# Refining a minibinder against human sialoadhesin

The target is an Ig-like C2-type domain of human sialoadhesin.

Target sequence: PRHVTLTTLMDTGPGRLGLLLCRVDSDPPAQLRLLHGDRLVASTLQGVGGPEGSSPRLHVAVAPNTLRLEIHGAMLEDEGVYICEASNTLGQASASADFD

Starting binder: SLSPAIKAQVRRFFRRKLPRMIREVHERSPEETMRGLRALVNFFVRVQGGSPAAAEIRARFDAFVAEHGGRFDDPEEVRALLEELLAVA

Folding the sequences together gives this model.
Amino acid sequence: PRHVTLTTLMDTGPGRLGLLLCRVDSDPPAQLRLLHGDRLVASTLQGVGGPEGSSPRLHVAVAPNTLRLEIHGAMLEDEGVYICEASNTLGQASASADFD
Amino acid sequence: SLSPAIKAQVRRFFRRKLPRMIREVHERSPEETMRGLRALVNFFVRVQGGSPAAAEIRARFDAFVAEHGGRFDDPEEVRALLEELLAVA
């Protein structure tokens, strides 16, 4: 995996929609894991994962080398540092971003 | 177990968030202020990974809450608390 990017955006409108988009250049395609600090919140294998992953506020979309998380009604506890980890049989890479 | 680089990024996030919380304290109820502070402190403590610093930060936050009866309507006291927590870590 190369060139992992994690993009975060918060729409401050009435719905307070958060978007976290992780992409990677990888062949073979990489598995992607998105963590909030030390907690897994989404992955290409499980979709929504971890303690925060069972909330109806979180919507996950998966595609090759792409993991998209939507946080509907974003709250202060959703803010912080997120990490996207990419891996395949040939190696691993990661990126981090603030979500505020 | 987070890398030192990620821990530093979290510390910078915490430090950047402080002035914003202070500017907005008058726009929130004491309950909303408490919820925001608790969320921020919980995240910061979680990232410390059970270190002695994490225990100290939790203890200082709990003491502050007890002293103020769960009400956080004075911006300078909020700022002082957050700076104290950053100094422990």
């Amino acid at each position: 995996p190369r060139h992992v990017t994690l993009t975060t955006l918060m729409d401050t409108g009435p719905g307070r929609l958060g978007l976290l988009l992780c992409r990677v250049d990888s062949d073979p395609p990489a598995q992607l894991r998105l963590l909030h600090g030390d907690r897994l919140v989404a992955s290409t294998l499980q979709g929504v994962g971890g303690p925060e992953g069972s909330s109806p506020r979180l919507h996950v979309a998966v595609a090759p080398n792409t993991l998209r998380l939507e946080i509907h009604g974003a709250m202060l506890e959703d803010e912080g540092v997120y990490i996207c980890e990419a891996s395949n049989t040939l190696g691993q890479a990661s990126a981090s971003a603030d979500f505020d | 177990s987070l890398s030192p680089a990620i821990k530093a990024q979290v510390r910078r996030f915490f430090r950047r968030k402080l002035p914003r919380m202070i500017r907005e304290v008058h726009e929130r109820s004491p309950e909303e202020t408490m919820r925001g502070l608790r969320a921020l402190v919980n995240f910061f403590v979680r990232v410390q990974g059970g270190s002695p610093a994490a225990a100290e930060i939790r203890a200082r936050f709990d003491a502050f809450v007890a002293e103020h009866g769960g009400r956080f309507d004075d911006p300078e006291e909020v700022r002082a608390l957050l700076e104290e927590l950053l100094a422990v870590a």

Every structure and outcome below is a computer prediction, not a laboratory measurement.

## Step 1: F13I and R16E

With F13I and R16E, the binder is predicted to bind much more weakly than the starting design. Both positions lie in its first helix, where F13 rests against target E79, G80, D98 and D100, and R16 forms salt bridges with target D98 and D100.

The variant has no reliable placement on the target, so there are no new contacts to read. Isoleucine probably covers less surface than the ring, and glutamate would bring a negative charge to an acidic patch. The starting design remains the running best.

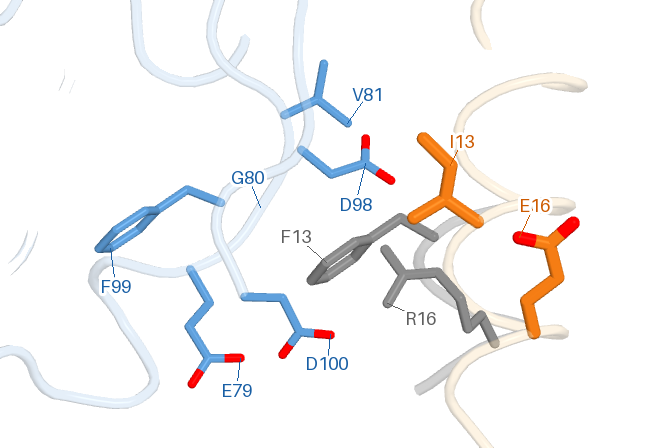
F13I and R16E are laid onto the earlier pose near target E79, G80, D98 and D100, with old side chains in gray, new ones in orange and target residues in blue. Here and below, any dashes link polar atoms that lie close in one sampled model; the text follows the consensus of the predictions, so the two can differ.

## Step 2: R16K and G36M

Pairing R16K with G36M is predicted to diminish binding sharply. In the running best, binder R16 pairs with target D98 and D100, while G36, in the binder's second helix, only grazes target L76.

No dependable pose emerges for the variant. Lysine keeps the positive charge but may span neighboring carboxylates less well than arginine's broad guanidinium group. Methionine may also fit poorly beside target L76. Neither change is kept.

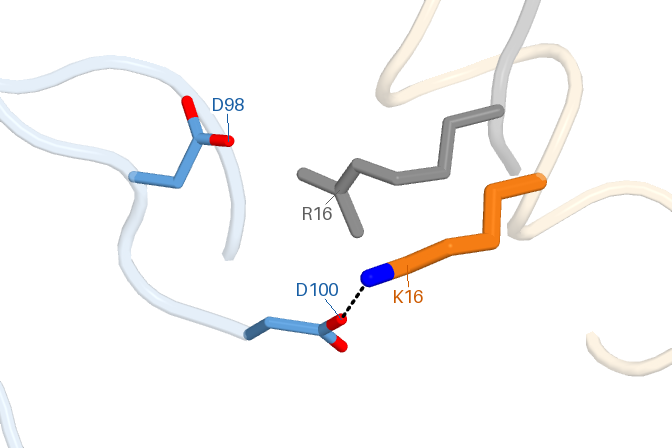
R16K is shown beside target D98 and D100.

## Step 3: L2F and A39V

The design carrying L2F and A39V is expected to be a far weaker binder. L2, in the binder's opening loop, lies against target G37 and D38, and A39, in its second helix, meets target L76 and E77.

Both replacements add bulk, and valine's branched side chain suits a helix less well than alanine's. Crowding is plausible, though the variant's position is too uncertain to confirm it. The running best stands.

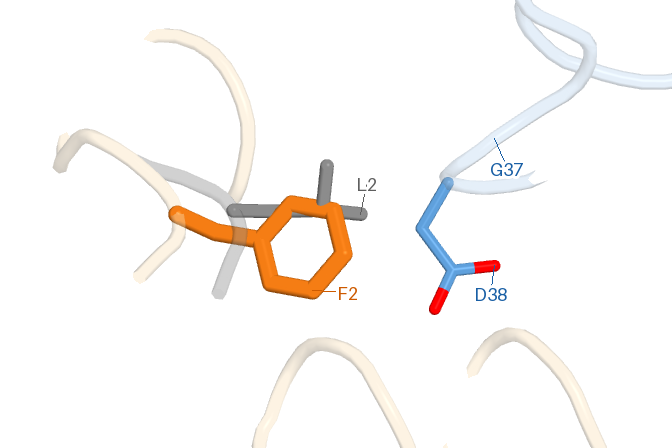
L2F appears with target G37 and D38.

## Step 4: K17R and R46T

After K17R and R46T, the modelled interaction gets much weaker. Binder K17, in the first helix, originally forms salt bridges with target E79 and D100. Binder R46, in the second, hydrogen-bonds to the backbone of target H36 and pairs with target D38, despite lying against the positively charged target R39.

The variant finds no convincing pose. Short, neutral threonine is unlikely to replace those R46 interactions, although the more conservative K17R could also contribute. Both changes are dropped.

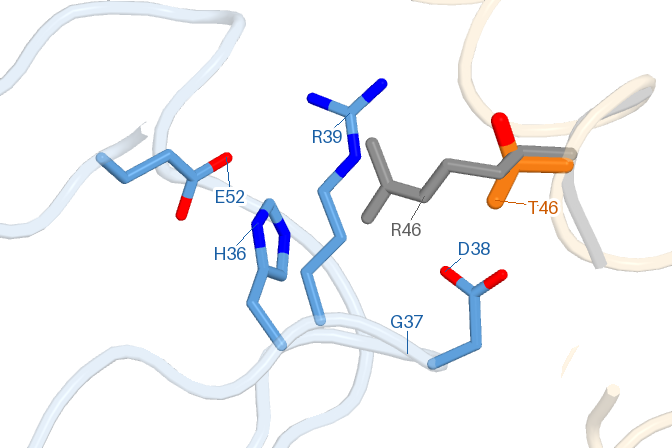
R46T is laid onto the earlier pose beside target H36, G37, D38 and R39.

## Step 5: F13G and R46E

F13G together with R46E is predicted to diminish binding greatly, and again the binder cannot be placed with confidence. Glycine removes the ring that covers target G80 and its surroundings, and it tends to loosen helices.

Glutamate at binder position 46 might seem a good partner for target R39, but it would also face target D38, turning a salt bridge into likely repulsion. A charge swap has to suit all its neighbors. The starting design is still the running best.

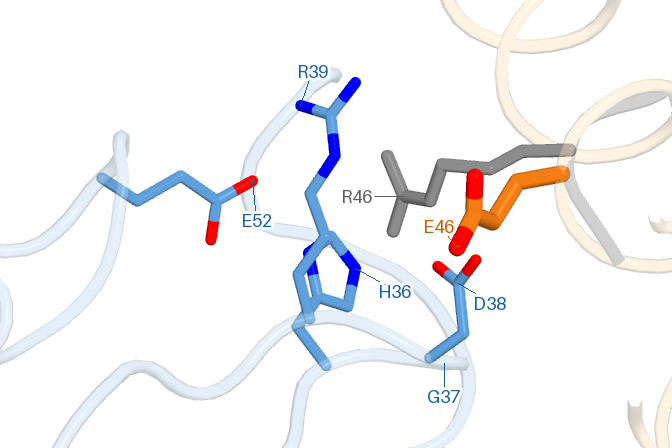
R46E is overlaid on the earlier pose near target H36, D38, R39 and E52.

## Step 6: I6Q and Q9R

With I6Q and Q9R, both in the first helix, the binder is predicted to bind more tightly. Its old Q9 touches target V81 and hydrogen-bonds to target S96 and D98. The new R9 lies along target V81, S96 and A97 and forms a salt bridge with D98. Binder Q6 keeps isoleucine's contact with target I83.

Elsewhere, binder L2 trades target G37 for I83, and binder F13 reaches target V81. Binder R46 gains a further hydrogen bond to target H36 while packing less against target D38. The new charge pair is an appealing explanation, but its effect cannot be separated from that of I6Q. Both changes enter the running best.

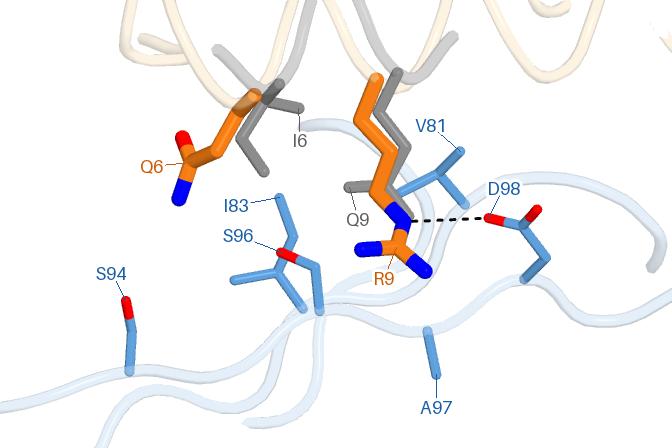
I6Q and Q9R are shown with target V81, I83, S96, A97 and D98.

## Step 7: R9M and K17Y

The modelled interaction gets far weaker with R9M and K17Y. These changes remove the positive charges that pair with target D98 and E79, and the binder adopts a different pose. Its M9 now sits among target A61, V62, A63, T66 and R68, while its Y17 touches target L17 and hydrogen-bonds to target E70 and H72.

The move suggests that the lost salt bridges help hold the binder at its original site. New contacts alone are no sign of improvement, and the variant is set aside.

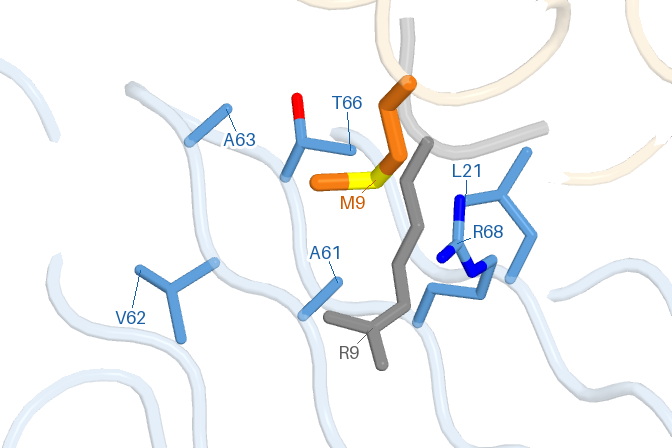
R9M is shown near target A61, V62, A63, T66 and R68, with the old binder laid onto the new pose.

## Step 8: Q6L and V47M

Introducing Q6L and V47M is expected to give a much weaker binder. In the running best, binder Q6 rests on target I83, and V47, in the binder's second helix, just brushes target G37.

The variant yields no trustworthy pose. Leucine may have an awkward shape for its site, or methionine may be too long for the space beside the target loop. Neither is carried forward.

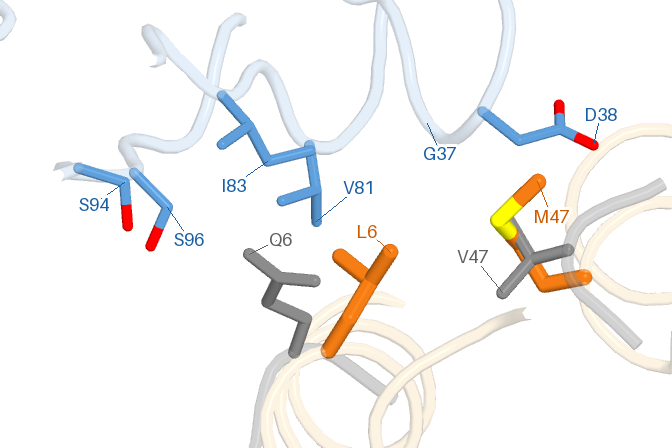
Q6L and V47M appear with target G37, D38, V81 and I83.

## Step 9: V45A and S51D

Together, V45A and S51D are predicted to boost binding. Binder position 45 is in the second helix and position 51 is in a loop, and neither makes lasting contact with the target before or after the change.

The contacts do not explain this gain. Alanine favors helices and aspartate can cap the start of one, so an effect on the binder's own shape is possible. Both changes join the running best.

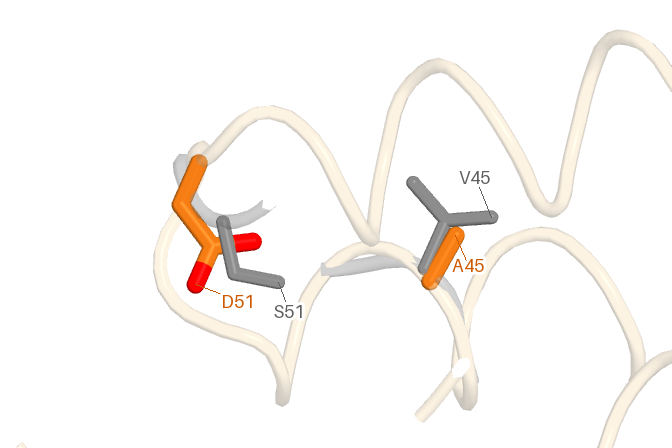
V45A and S51D are shown on the binder, with no target residue near enough to draw.

## Step 10: R20Y and F43L

The variant with R20Y and F43L is predicted to bind more weakly. In the binder's first helix, R20 forms a salt bridge with target D100, whereas Y20 has no consistent partner. In its second helix, F43 spans target H36, G37, G80 and V81, whereas L43 reaches only G37.

Binder R46 also loses its hydrogen bond to the backbone of target H36. Added contacts, including binder R28 against target L76, apparently fail to compensate. The running best is unchanged.

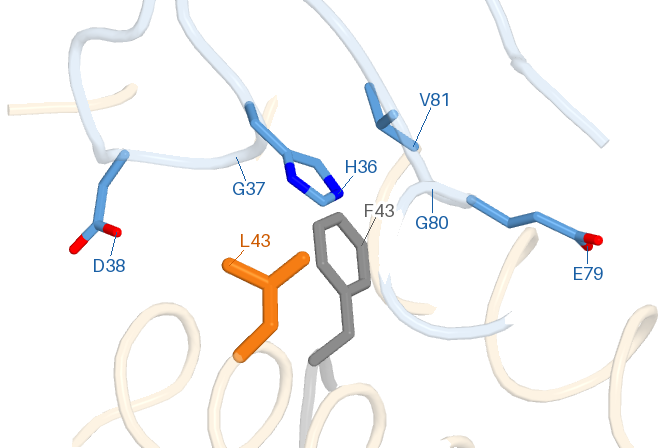
F43L is shown among target H36, G37, G80 and V81.

## Step 11: R9S and F43S

R9S combined with F43S is predicted to diminish binding. Binder S9 only skims target V81 and S96, with no salt bridge to target D98, and binder S43 hardly reaches target G37.

Binder R28 and V47 pick up contacts with target L76 and D38, respectively, but binder R46 again lets go of the target H36 backbone. Serine seems too short to do the work of either large side chain, and the F43 ring may help position R46. The changes are discarded.

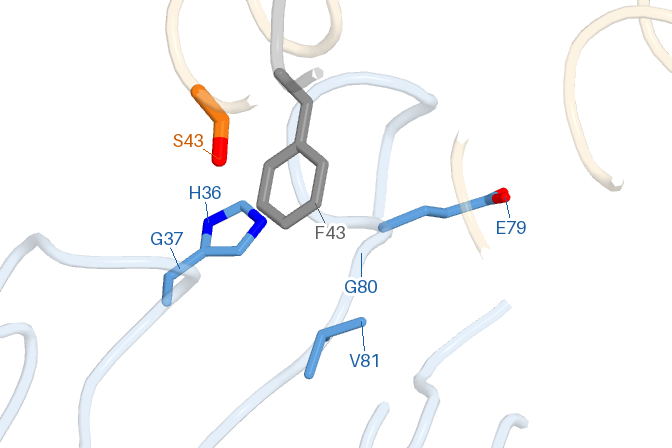
F43S appears beside target H36, G37, G80 and V81.

## Step 12: Q6I and G36R

With Q6I and G36R, the design is expected to be a much weaker binder. The restored binder I6 touches target I83, as glutamine does, and binder R36 settles against target L76, which glycine scarcely reaches. Binder L2 also regains target G37, and binder R9 adds a hydrogen bond to target S96.

Nothing in these contacts accounts for so large a setback. Glutamine may be preferable at position 6, arginine may be unsuitable at 36, or both. The running best stays as it is.

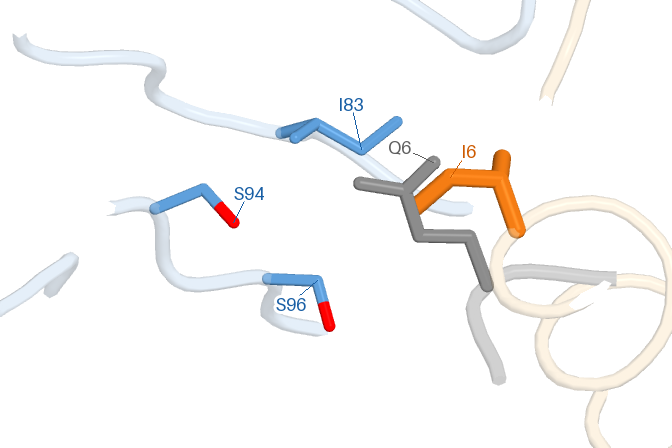
Q6I is shown with target I83, S94 and S96.

## Step 13: G36Q and V47T

The modelled interaction gets stronger with G36Q and V47T. Both turn glancing contacts from the second helix into steady ones: binder Q36 rests on target L76, and binder T47 on target G37.

Glutamine offers reach without charge, and threonine is a more polar residue of about valine's size. These properties may suit the partly exposed margins of an interface, although neither change is tested alone. Both become part of the running best.

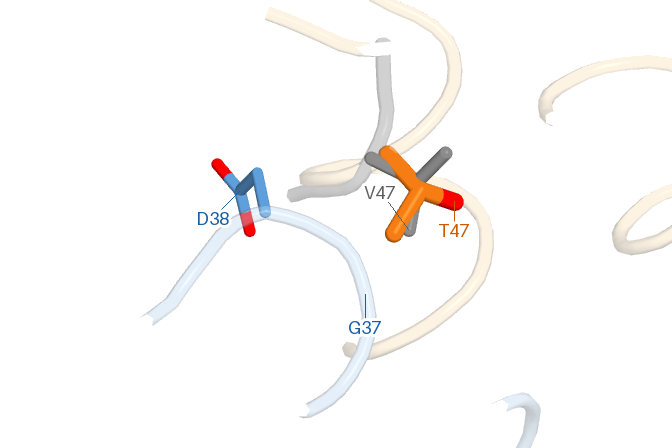
V47T is shown next to target G37 and D38.

## Step 14: R46Y and T47L

A binder with R46Y and T47L is predicted to bind far more weakly. In the running best, its R46 hydrogen-bonds to target H36 and pairs with target D38, while its T47 touches target G37.

The variant docks differently, with Y46 against target L21 and T66, and L47 against target R68. Losing the polar grip on target H36 and D38 plausibly releases the original pose, and leucine's extra bulk may contribute. Neither change is retained.

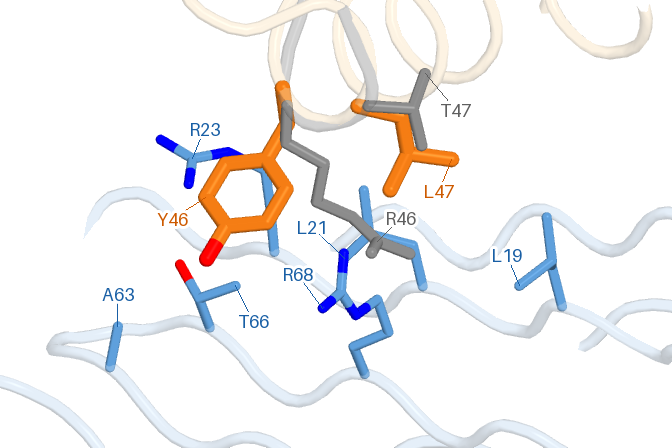
R46Y and T47L appear near target L21, T66 and R68, with the old binder laid onto the new pose.

## Step 15: F13Y and F43N

F13Y and F43N are predicted to diminish binding substantially. Binder Y13 keeps the ring's contacts with target G80, V81, D98 and D100, and adds hydrogen bonds to D100 and the G80 backbone. Binder N43, however, loses target G80 and V81 and only grazes target H36 and G37.

Binder R46 also loses its hydrogen bonds to target H36, and binder A39 parts from target L76. The losses along the second helix probably outweigh anything the tyrosine offers. The running best keeps both phenylalanines.

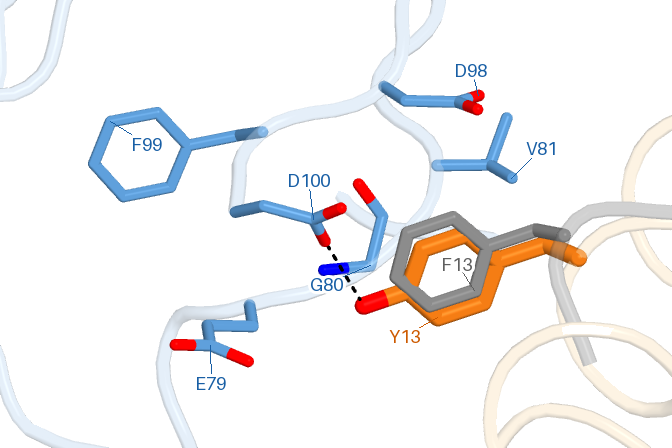
F13Y is shown with target G80, V81, D98 and D100.

## Step 16: A8R and F43Y

Combining A8R with F43Y is expected to produce a far weaker binder. Position 8, in the binder's first helix, stays clear of lasting target contact with either residue. Binder Y43 still touches target H36 and G80 and hydrogen-bonds to the backbone of target V81, but no longer packs against G37 or V81.

Binder A39 loses target L76, and binder R46 loses a hydrogen bond to target H36. Accommodating the hydroxyl may displace the helix, though an indirect effect of A8R remains possible. Both changes are left behind.

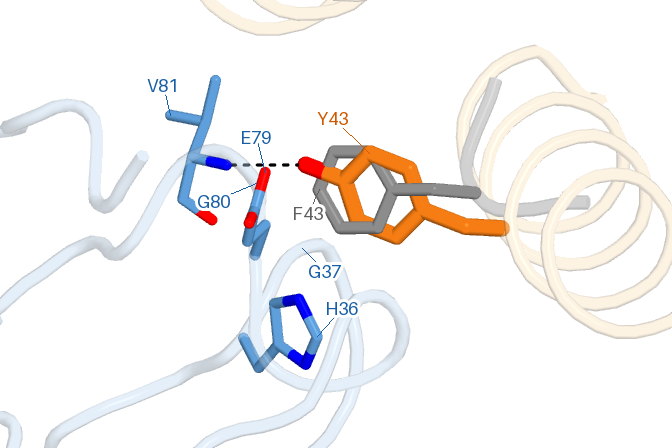
F43Y appears among target H36, G37, G80 and V81.

## Step 17: R9F and F13S

With R9F and F13S, the modelled interaction gets much weaker. Binder F9 covers target V81, S96 and A97 as arginine does, but cannot form the salt bridge with target D98. Binder S13 hydrogen-bonds to that aspartate but gives up the ring's broad packing.

Binder K17 switches from target E79 to D98, binder R16 loses its bridge to target D100, and binder A39 loses target E77. The rearranged polar contacts seem a poor substitute for the missing charge and ring, and the running best holds.

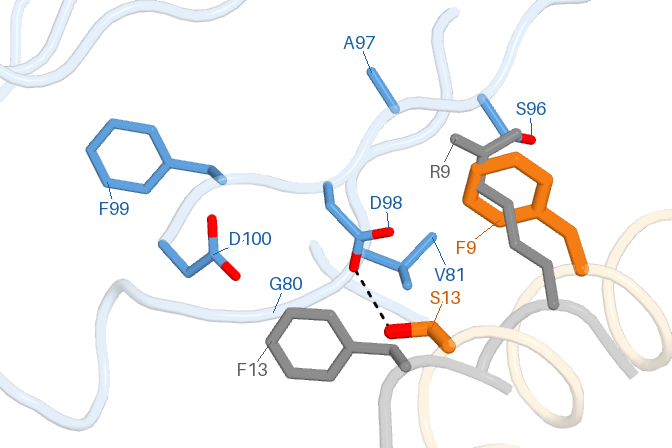
R9F and F13S are shown with target G80, V81, S96, A97, D98 and D100.

## The final design

The best design overall comes from step 13 and carries I6Q, Q9R, G36Q, V45A, V47T and S51D. It is predicted to bind much more tightly than the starting design, and its interface is modelled with confidence.

Final binder: SLSPAQKARVRRFFRRKLPRMIREVHERSPEETMRQLRALVNFFARTQGGDPAAAEIRARFDAFVAEHGGRFDDPEEVRALLEELLAVA

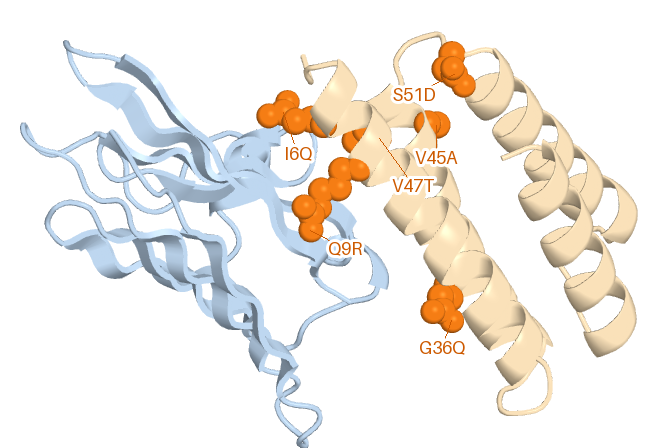
The final complex is shown with the target in pale blue, the binder in pale orange and the side chains that differ from the start as orange spheres.

## What this target wants from a binder

The predictions favor a first helix that presents positive side chains to the target's acidic patch: binder R9 to target D98, binder R16 to target D98 and D100, and binder K17 to target E79. They favor phenylalanine at binder positions 13 and 43, covering target G80 and V81, and arginine at binder position 46, holding target H36 and D38.

Around this core, the favored design uses neutral polar residues, with Q6 on target I83, Q36 on target L76 and T47 on target G37. It keeps nonpolar L2 and V10 against target I83 and V81, respectively, and a small A39 against target L76 and E77. Binder A45 and D51 are favored as a pair despite lying outside the interface.

The predictions argue against removing or reversing the interface's positive charges, shrinking either central ring, or trading packing for an extra hydrogen bond. Because every step changes two residues, these preferences are inferences, best supported at binder positions 9, 13, 43 and 46, where several different replacements of the favored residue all accompany weaker predicted binding.